# Reading the interface between a minibinder and a transcriptional regulator

The surface this binder covers is part helix and part loop, with a little strand, and it mixes positively charged side chains with polar and hydrophobic ones. It belongs to a transcriptional regulator from Moraxellaceae, possibly a single domain of that protein. The binder is an 88-residue miniprotein.

Target sequence: MQPIRVTYNQACELLSIKRDALRQLVQKDPAFPKPYKQGSTRQAPVYFDYADLVAWHNNQKATNSEMEA

Starting binder: SGKMILLKNIKKAVTAKHDALAKKYSGKDREILDDAFDSFIGESDTAAYVNIQNGESSAKSVNDVEFDESNAEAGIKQLEDAEAKILQ

Structure prediction before any mutation:
Amino acid sequence: MQPIRVTYNQACELLSIKRDALRQLVQKDPAFPKPYKQGSTRQAPVYFDYADLVAWHNNQKATNSEMEA
Amino acid sequence: SGKMILLKNIKKAVTAKHDALAKKYSGKDREILDDAFDSFIGESDTAAYVNIQNGESSAKSVNDVEFDESNAEAGIKQLEDAEAKILQ
């Protein structure tokens, strides 16, 4: 079963990266999926869309293949 | 609660708790504690970043975003829960 949304820690596990690496991707890579809040308050939990993470990964693979050609 | 404090001060409180607990554990037990701490920091930075992106904070840095002070208590509880897992 594929999740619909993932937490910060789940995103790290999904992408096999450390928490600092995900933090840097979120803040510094304009192509990386933007996290969103579940709720209207400042303290509302944040999530990533699972499909967006997969799409970002697939775009990275396509880009790397083109560079290696 | 209702008192807003900077994320950097929330981090300071949770870091102090982590440092105190870290002295008690090593190896895989310490990894459980460090994972909980790193999780709290990453989630908090991401939440602060989203607040800046959404225009809900005018801060220039994630550390200057304000949250309810109860978030420090929540971070401390995450570390205590990690310790409970070590001790099971």

All structures and outcomes here come from computation, and none has been measured in the laboratory. Mutations are always in the binder. Each variant is made from, and compared with, the best design so far, called the incumbent, and its mutations are carried forward only if it ranks higher.

## 1. N51L

N51, on the binder's second helix, hydrogen-bonds to target K37 and to the backbone of target R42, against which it also rests. How should N51L rank against the incumbent in predicted binding?

Far below it. The variant cannot be placed reliably on the target. Leucine is similar in size to asparagine, but its side chain makes no hydrogen bonds, which probably explains the loss.

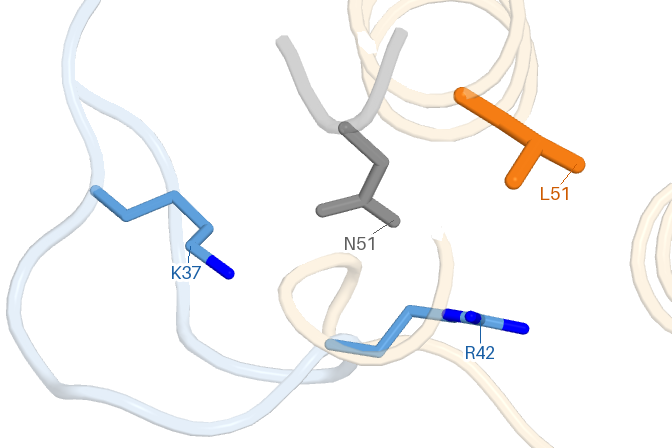
N51L overlaid on the earlier design's pose, with the old side chain gray, the new one orange, and target K37 and R42 blue. Each close-up shows one of several predicted models, with close polar atoms joined by dashes; the discussion ignores those that don't recur across predictions.

## 2. E66F

E66, on the binder's second strand, makes a backbone hydrogen bond to target R42. Does E66F tend to improve or spoil modelled binding?

It seems to do neither. Phenylalanine only grazes R42, while binder N51 and F67 lose their packing on target R42 and Q43, respectively. The glutamate side chain appears dispensable.

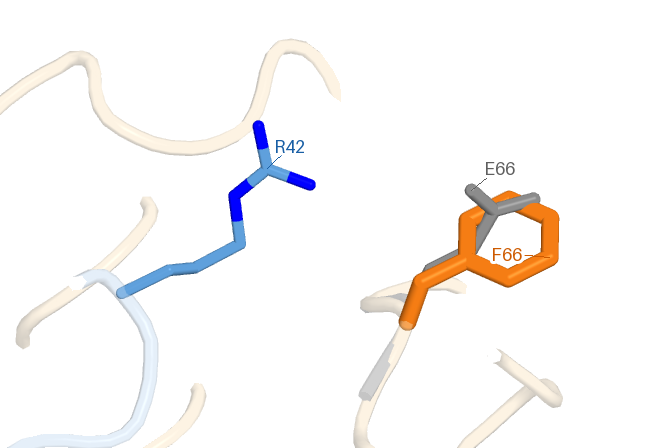
E66F beside target R42.

## 3. Q53H

Binder Q53, on helix 2, makes only glancing contact with target K34. After Q53H, is the binder expected to attach better?

No, about as before. Histidine is just as loosely engaged with K34, suggesting a peripheral position. Binder V50 slips off target V46, and binder N51 stops packing against target R42, at no evident cost.

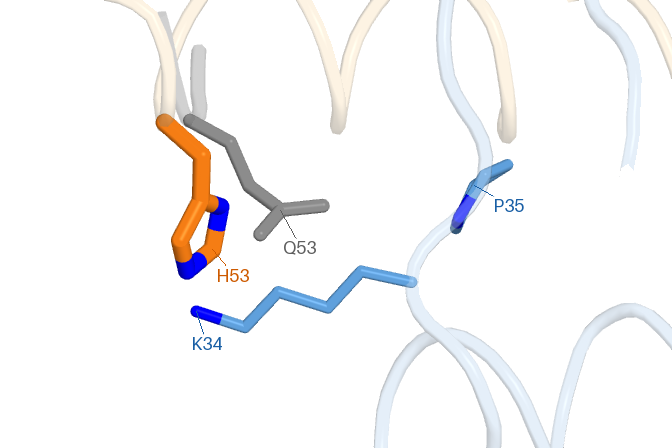
Q53H with target K34 and P35.

## 4. T46Y

Binder T46, on helix 2, nestles among target Y8, P35 and V46. Is predicted binding lower or higher after T46Y?

Much lower, and no dependable binding arrangement emerges. A compact threonine suits this hydrophobic patch, whereas tyrosine probably cannot fit without disturbing the surrounding interface.

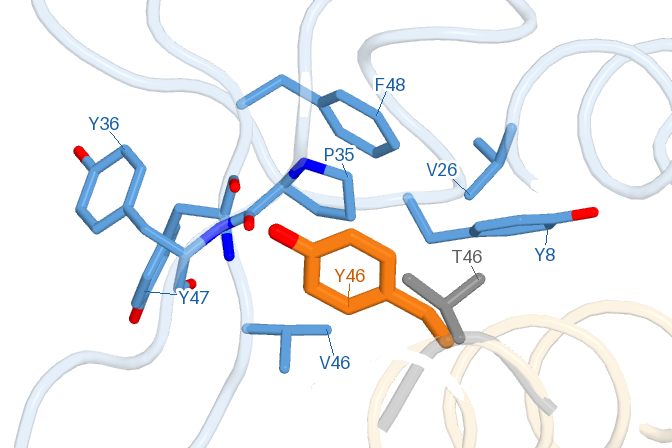
T46Y superimposed on the earlier pose, among target residues including Y8, P35 and V46.

## 5. D35Y/V50Y

On binder helix 2, D35 forms a salt bridge with target R19, and V50 sits against target P35, K37 and V46. Is computed binding diminished in the D35Y/V50Y variant?

Yes, severely, and the binder's placement becomes uncertain. One mutation removes a charge pair and the other may crowd a snug site, but their effects cannot be separated.

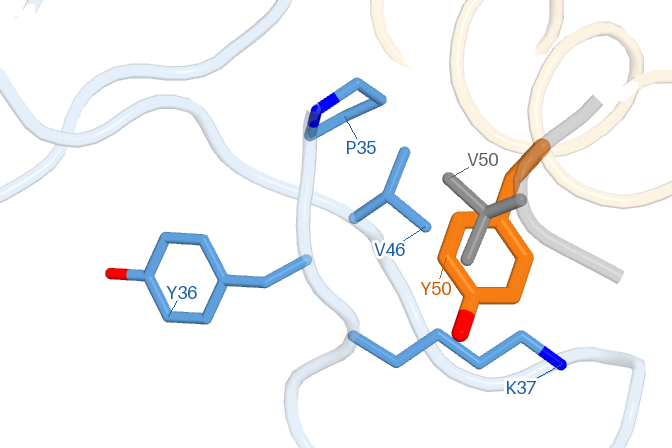
V50Y with target P35, Y36, K37 and V46.

## 6. S39H

Binder S39, on helix 2, hydrogen-bonds to target N9. Where should S39H rank against the incumbent in predicted binding?

Below it. There is no trustworthy pose to inspect, but an imidazole ring plausibly cannot reproduce the close hydrogen bond of serine's small hydroxyl group.

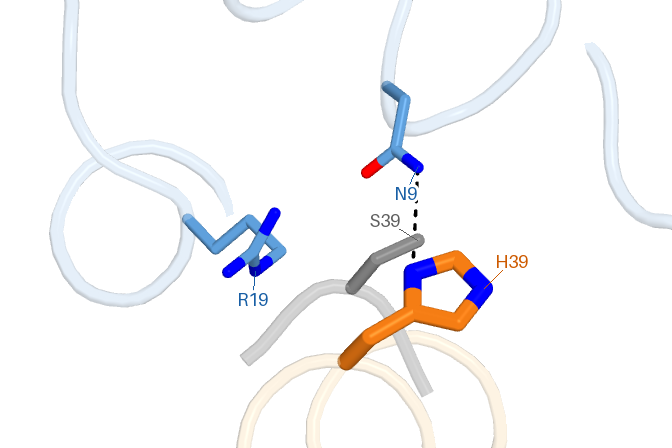
S39H with target N9 and R19.

## 7. Y49F

Binder Y49, on helix 2, lies against target V26 and Q27. Is Y49F predicted to help or harm binding?

Apparently neither. Phenylalanine keeps both contacts, so the tyrosine hydroxyl, the only group removed, seems to contribute little.

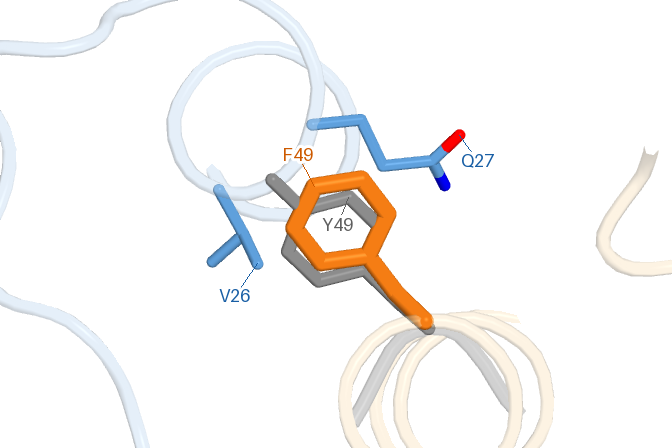
Y49F next to target V26 and Q27.

## 8. D38E

Binder D38, on helix 2, leans on target R19. Does the modelled binder attach better after D38E?

No, much as before. The longer glutamate also leans on R19 and gains no salt bridge. Elsewhere, binder N51 loses its packing with target R42, as does binder F67 with target Q43. The extra reach brings no apparent benefit in this design.

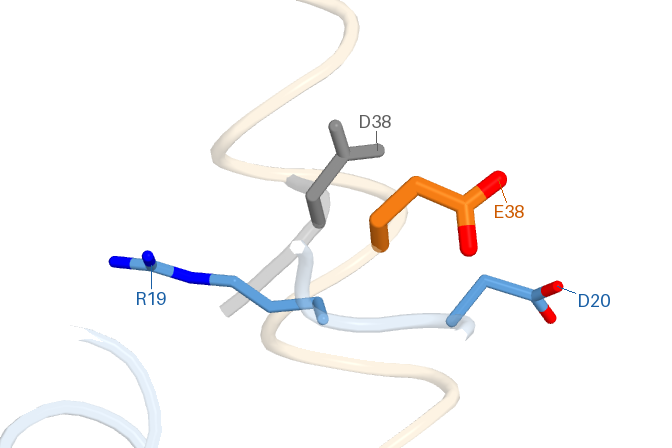
D38E near target R19 and D20.

## 9. A47L

Binder A47, on helix 2, scarcely reaches target V46. Is expected binding higher or lower after A47L?

Neither; it is essentially the same. Leucine reaches target K37 and Q43, but binder V50 loses its contact with target V46. The gain and the loss may cancel.

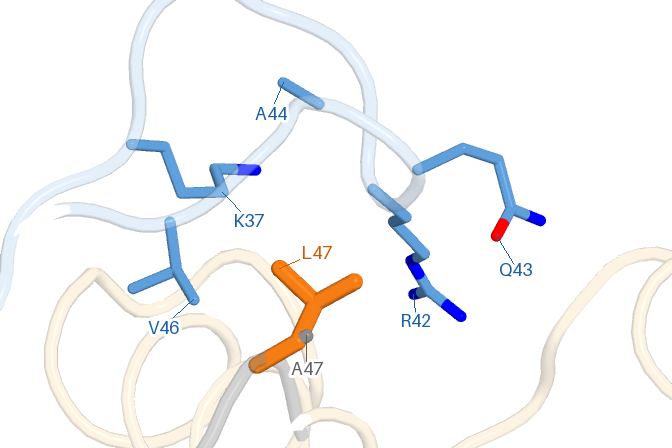
A47L among target residues including K37, Q43 and V46.

## 10. F67E

F67, on binder strand 2, rests against target R42 and Q43. Does F67E diminish predicted binding?

Yes, it does, and the complex has no well-defined arrangement. An acid near an arginine looks attractive, but the mutation gives up a broad ring that probably supports these long target side chains.

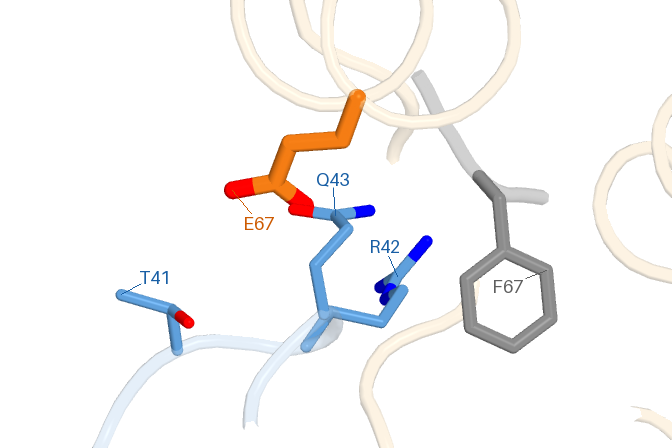
F67E laid onto the earlier pose, with target T41, R42 and Q43.

## 11. V50K

V50K puts a lysine in place of the helix 2 valine that contacts target P35, K37 and V46. How should its computed binding rank against the incumbent's?

Far below, with no convincing pose. The likely problem is a long, positive side chain in a largely nonpolar site, close to the like charge of target K37.

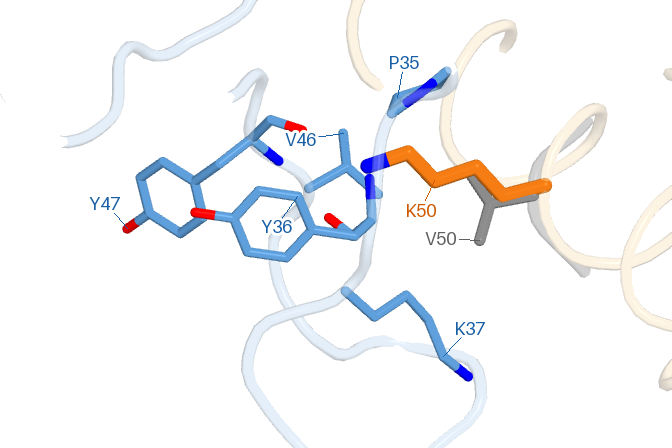
V50K overlaid on the earlier pose, with target residues including P35, K37 and V46.

## 12. F67T

F67T replaces the strand 2 ring that lies against target R42 and Q43 with a small polar side chain. Does it tend to improve or spoil predicted binding?

It tends to spoil it, leaving the binder's position unresolved. Since neutral threonine and charged glutamate both fall short, loss of the ring is the simplest explanation. The starting design is still the incumbent.

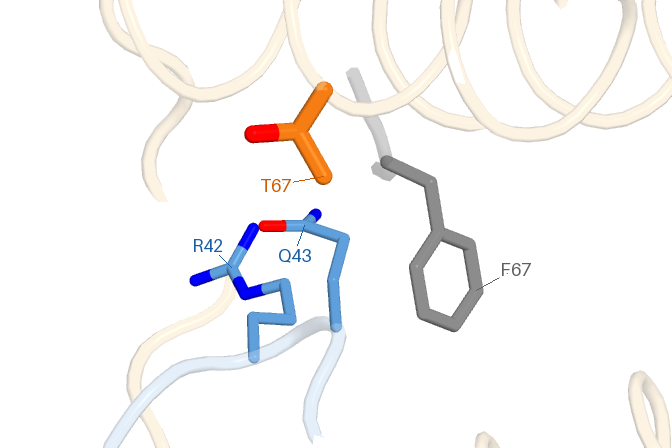
F67T superimposed on the earlier pose, beside target R42 and Q43.

## 13. N71E

N71, on binder helix 3, just brushes target Q43. After N71E, is the binder expected to attach better?

Yes, it is, and this variant becomes the incumbent. Glutamate lies against target R42 and Q43 and forms a salt bridge with R42, a plausible source of the gain.

Other contacts shift too. Binder S39 and F40 now meet target R19 and R42, respectively, and binder E43 hydrogen-bonds to target N9. Binder V50 leaves target V46, and binder N51 gives up its contacts with target R42.

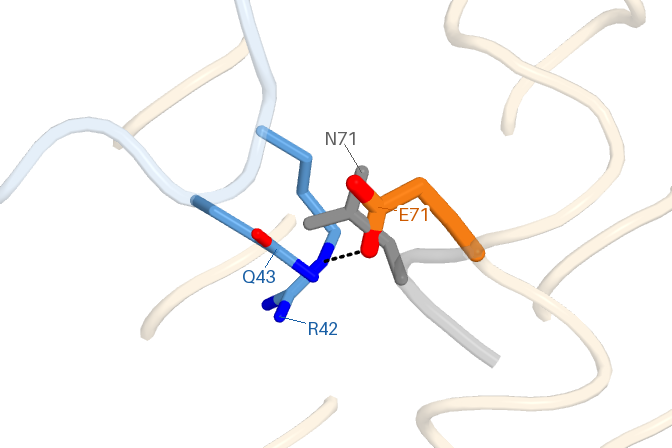
N71E with target R42 and Q43.

## 14. D38E

In the incumbent carrying N71E, binder D38 on helix 2 hardly meets target R19. Is predicted binding lower or higher after D38E in this setting?

Higher, so D38E joins N71E in the incumbent. Glutamate settles against R19, perhaps restoring a contact that has loosened. The same mutation is neutral in variant 8, a reminder that an effect can depend on the rest of the design.

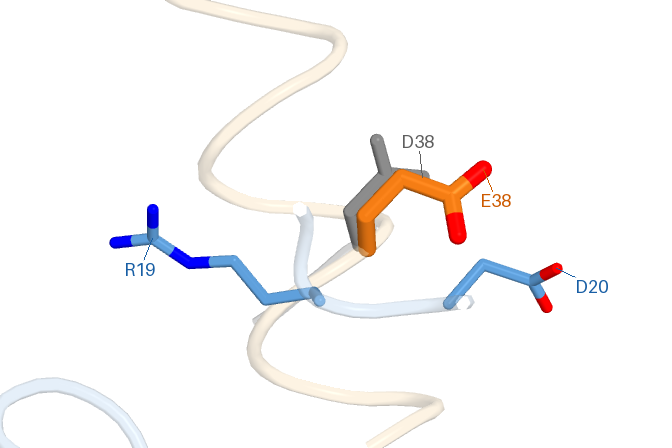
D38E beside target R19 and D20.

## 15. D35N/E71R

Binder D35 on helix 2 forms a salt bridge with target R19. Binder E71 on helix 3 forms one with target R42 and also contacts Q43. Is modelled binding diminished in the D35N/E71R variant?

Yes, greatly. N35 holds no lasting target contact, and R71 only skims Q43. Binder F40 and S44 lose their contacts with target R42, and binder E43 its hydrogen bond to target N9, although binder E56 gains a salt bridge to target K37. Removing two acids that face arginines, while adding a positive charge, is the probable cause. Neither mutation can be blamed individually.

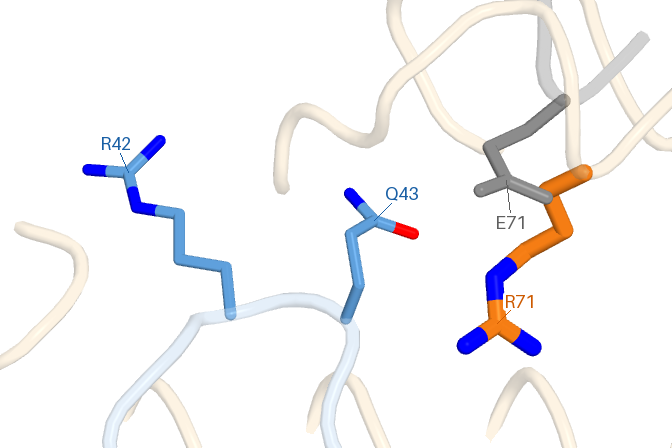
E71R with target R42 and Q43.

## 16. V62M

V62, in a binder loop, is in marginal contact with target Q27. How should V62M rank against the incumbent in predicted binding?

Below it. Methionine makes fuller contact with Q27, and binder E43 gains a salt bridge to target R42. Both changes look favorable, so the contacts do not explain the decline.

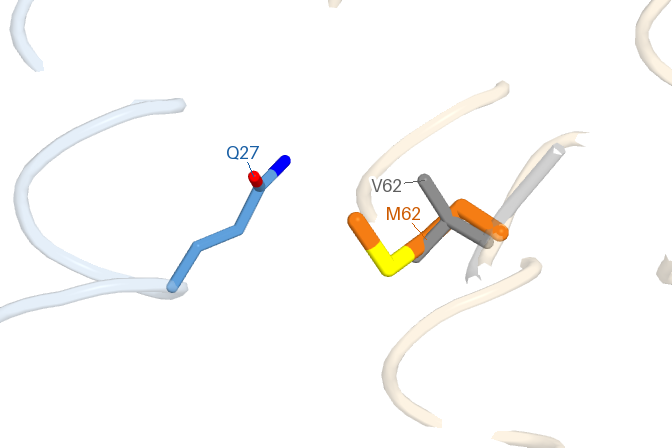
V62M next to target Q27.

## 17. E38A

Binder E38, on helix 2, lies against target R19. Does E38A tend to improve or spoil computed binding?

It tends to improve it, and the incumbent now carries A38 with E71. Alanine still touches R19, which suggests that this position needs contact more than charge. Alanine also favors a helix and has no flexible side chain to immobilize, and either property may help.

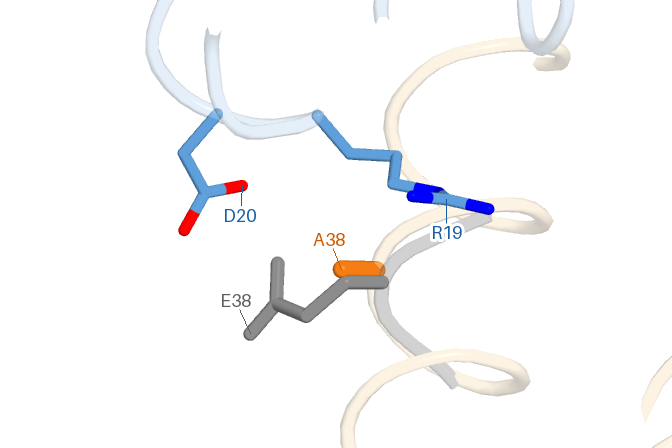
E38A with target R19 and D20.

## 18. Y49I/E71D

Binder Y49 on helix 2 covers target V26 and Q27, while binder E71 on helix 3 contacts target R42 and Q43, pairing its charge with the arginine. After Y49I/E71D, is the binder predicted to attach better?

Yes, and both mutations enter the incumbent. I49 keeps only the Q27 contact. D71 rests against R42 without the salt bridge and hydrogen-bonds to Q43. Binder F40 gains a backbone hydrogen bond to target R42, while binder E43 loses its bond to target N9. The smaller side chains may allow a closer fit, but the gain cannot be assigned to either mutation.

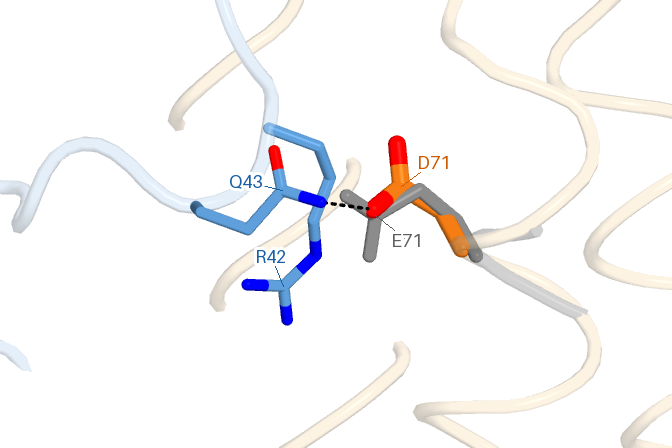
E71D beside target R42 and Q43.

## 19. T46Y

In the present incumbent, binder T46 on helix 2 still sits among target Y8, P35 and V46. Is predicted binding lower or higher after T46Y here?

Far lower, as in variant 4. Tyrosine contacts target Y8, L22, R23, V26, V46 and F48 and hydrogen-bonds to the R23 backbone, while binder S44, A47 and D71 gain interactions with target R42. However, the contact with target P35 goes, binder A38 leaves target R19, and binder S39 loses its hydrogen bonds to target N9 and R19. The bulky ring probably shifts the helix, at a cost that its new contacts cannot repay.

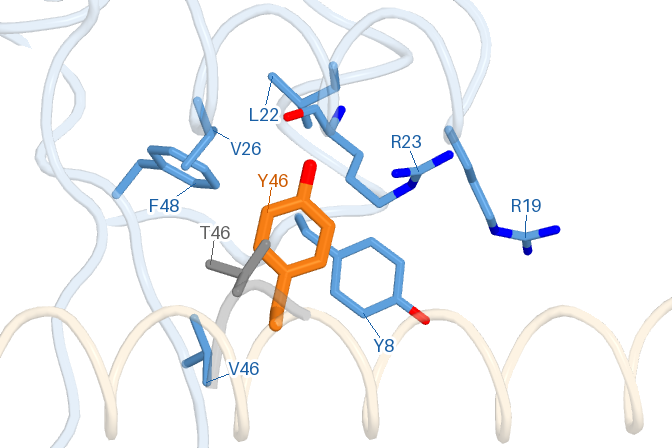
T46Y among target Y8, R19, L22, R23, V26, V46 and F48.

## The resulting design

The best design is variant 18, whose predicted binding is far better than that of the starting binder. Its net mutations are D38A/Y49I/N71D, and its interface is modelled with confidence.

Final binder: SGKMILLKNIKKAVTAKHDALAKKYSGKDREILDDAFASFIGESDTAAIVNIQNGESSAKSVNDVEFDESDAEAGIKQLEDAEAKILQ

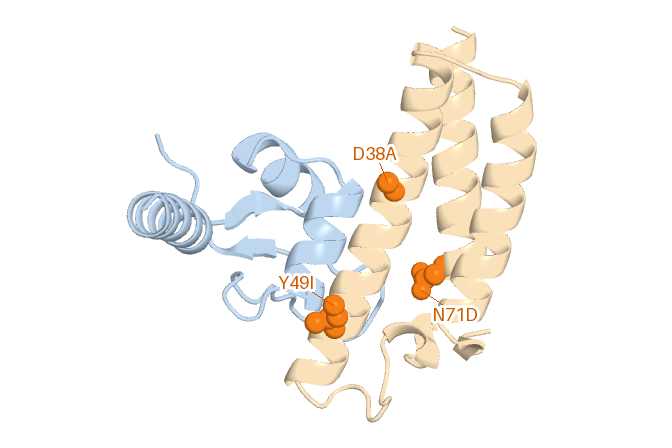
The whole final complex, with the target pale blue, the binder pale orange, and side chains that differ from the start as orange spheres.

## What this target wants from a binder

The predictions favor an interface carried by binder helix 2, with compact side chains against the target's hydrophobic patch. Binder T46 fits against target Y8, P35 and V46, and binder V50 against target P35, Y36 and K37. Small polar residues on either side supply hydrogen bonds: binder S39 to target N9 and R19, and binder N51 to target K37 and the S40 backbone. Binder D45 pairs with target R23, although no variant tests it.

The loop containing target R42 is the other focus. Binder F40, E43 and S44 all engage that arginine, and the predictions favor an aromatic ring at binder position 67 and an acid at 71 beside it. At binder position 38, alanine is preferred even though it faces an arginine. Position 49 accepts phenylalanine, or isoleucine when accompanied by D71.

The predictions argue against a bulky ring at binder position 46 or 39, a positive charge at 50, loss of hydrogen bonding at 51, loss of the ring at 67, and methionine at 62. They also disfavor replacing the acids at 35 and 71 with asparagine and arginine together. Added contacts alone are a poor guide here: the favored side chains fit their own site while leaving the neighboring hydrogen bonds largely intact.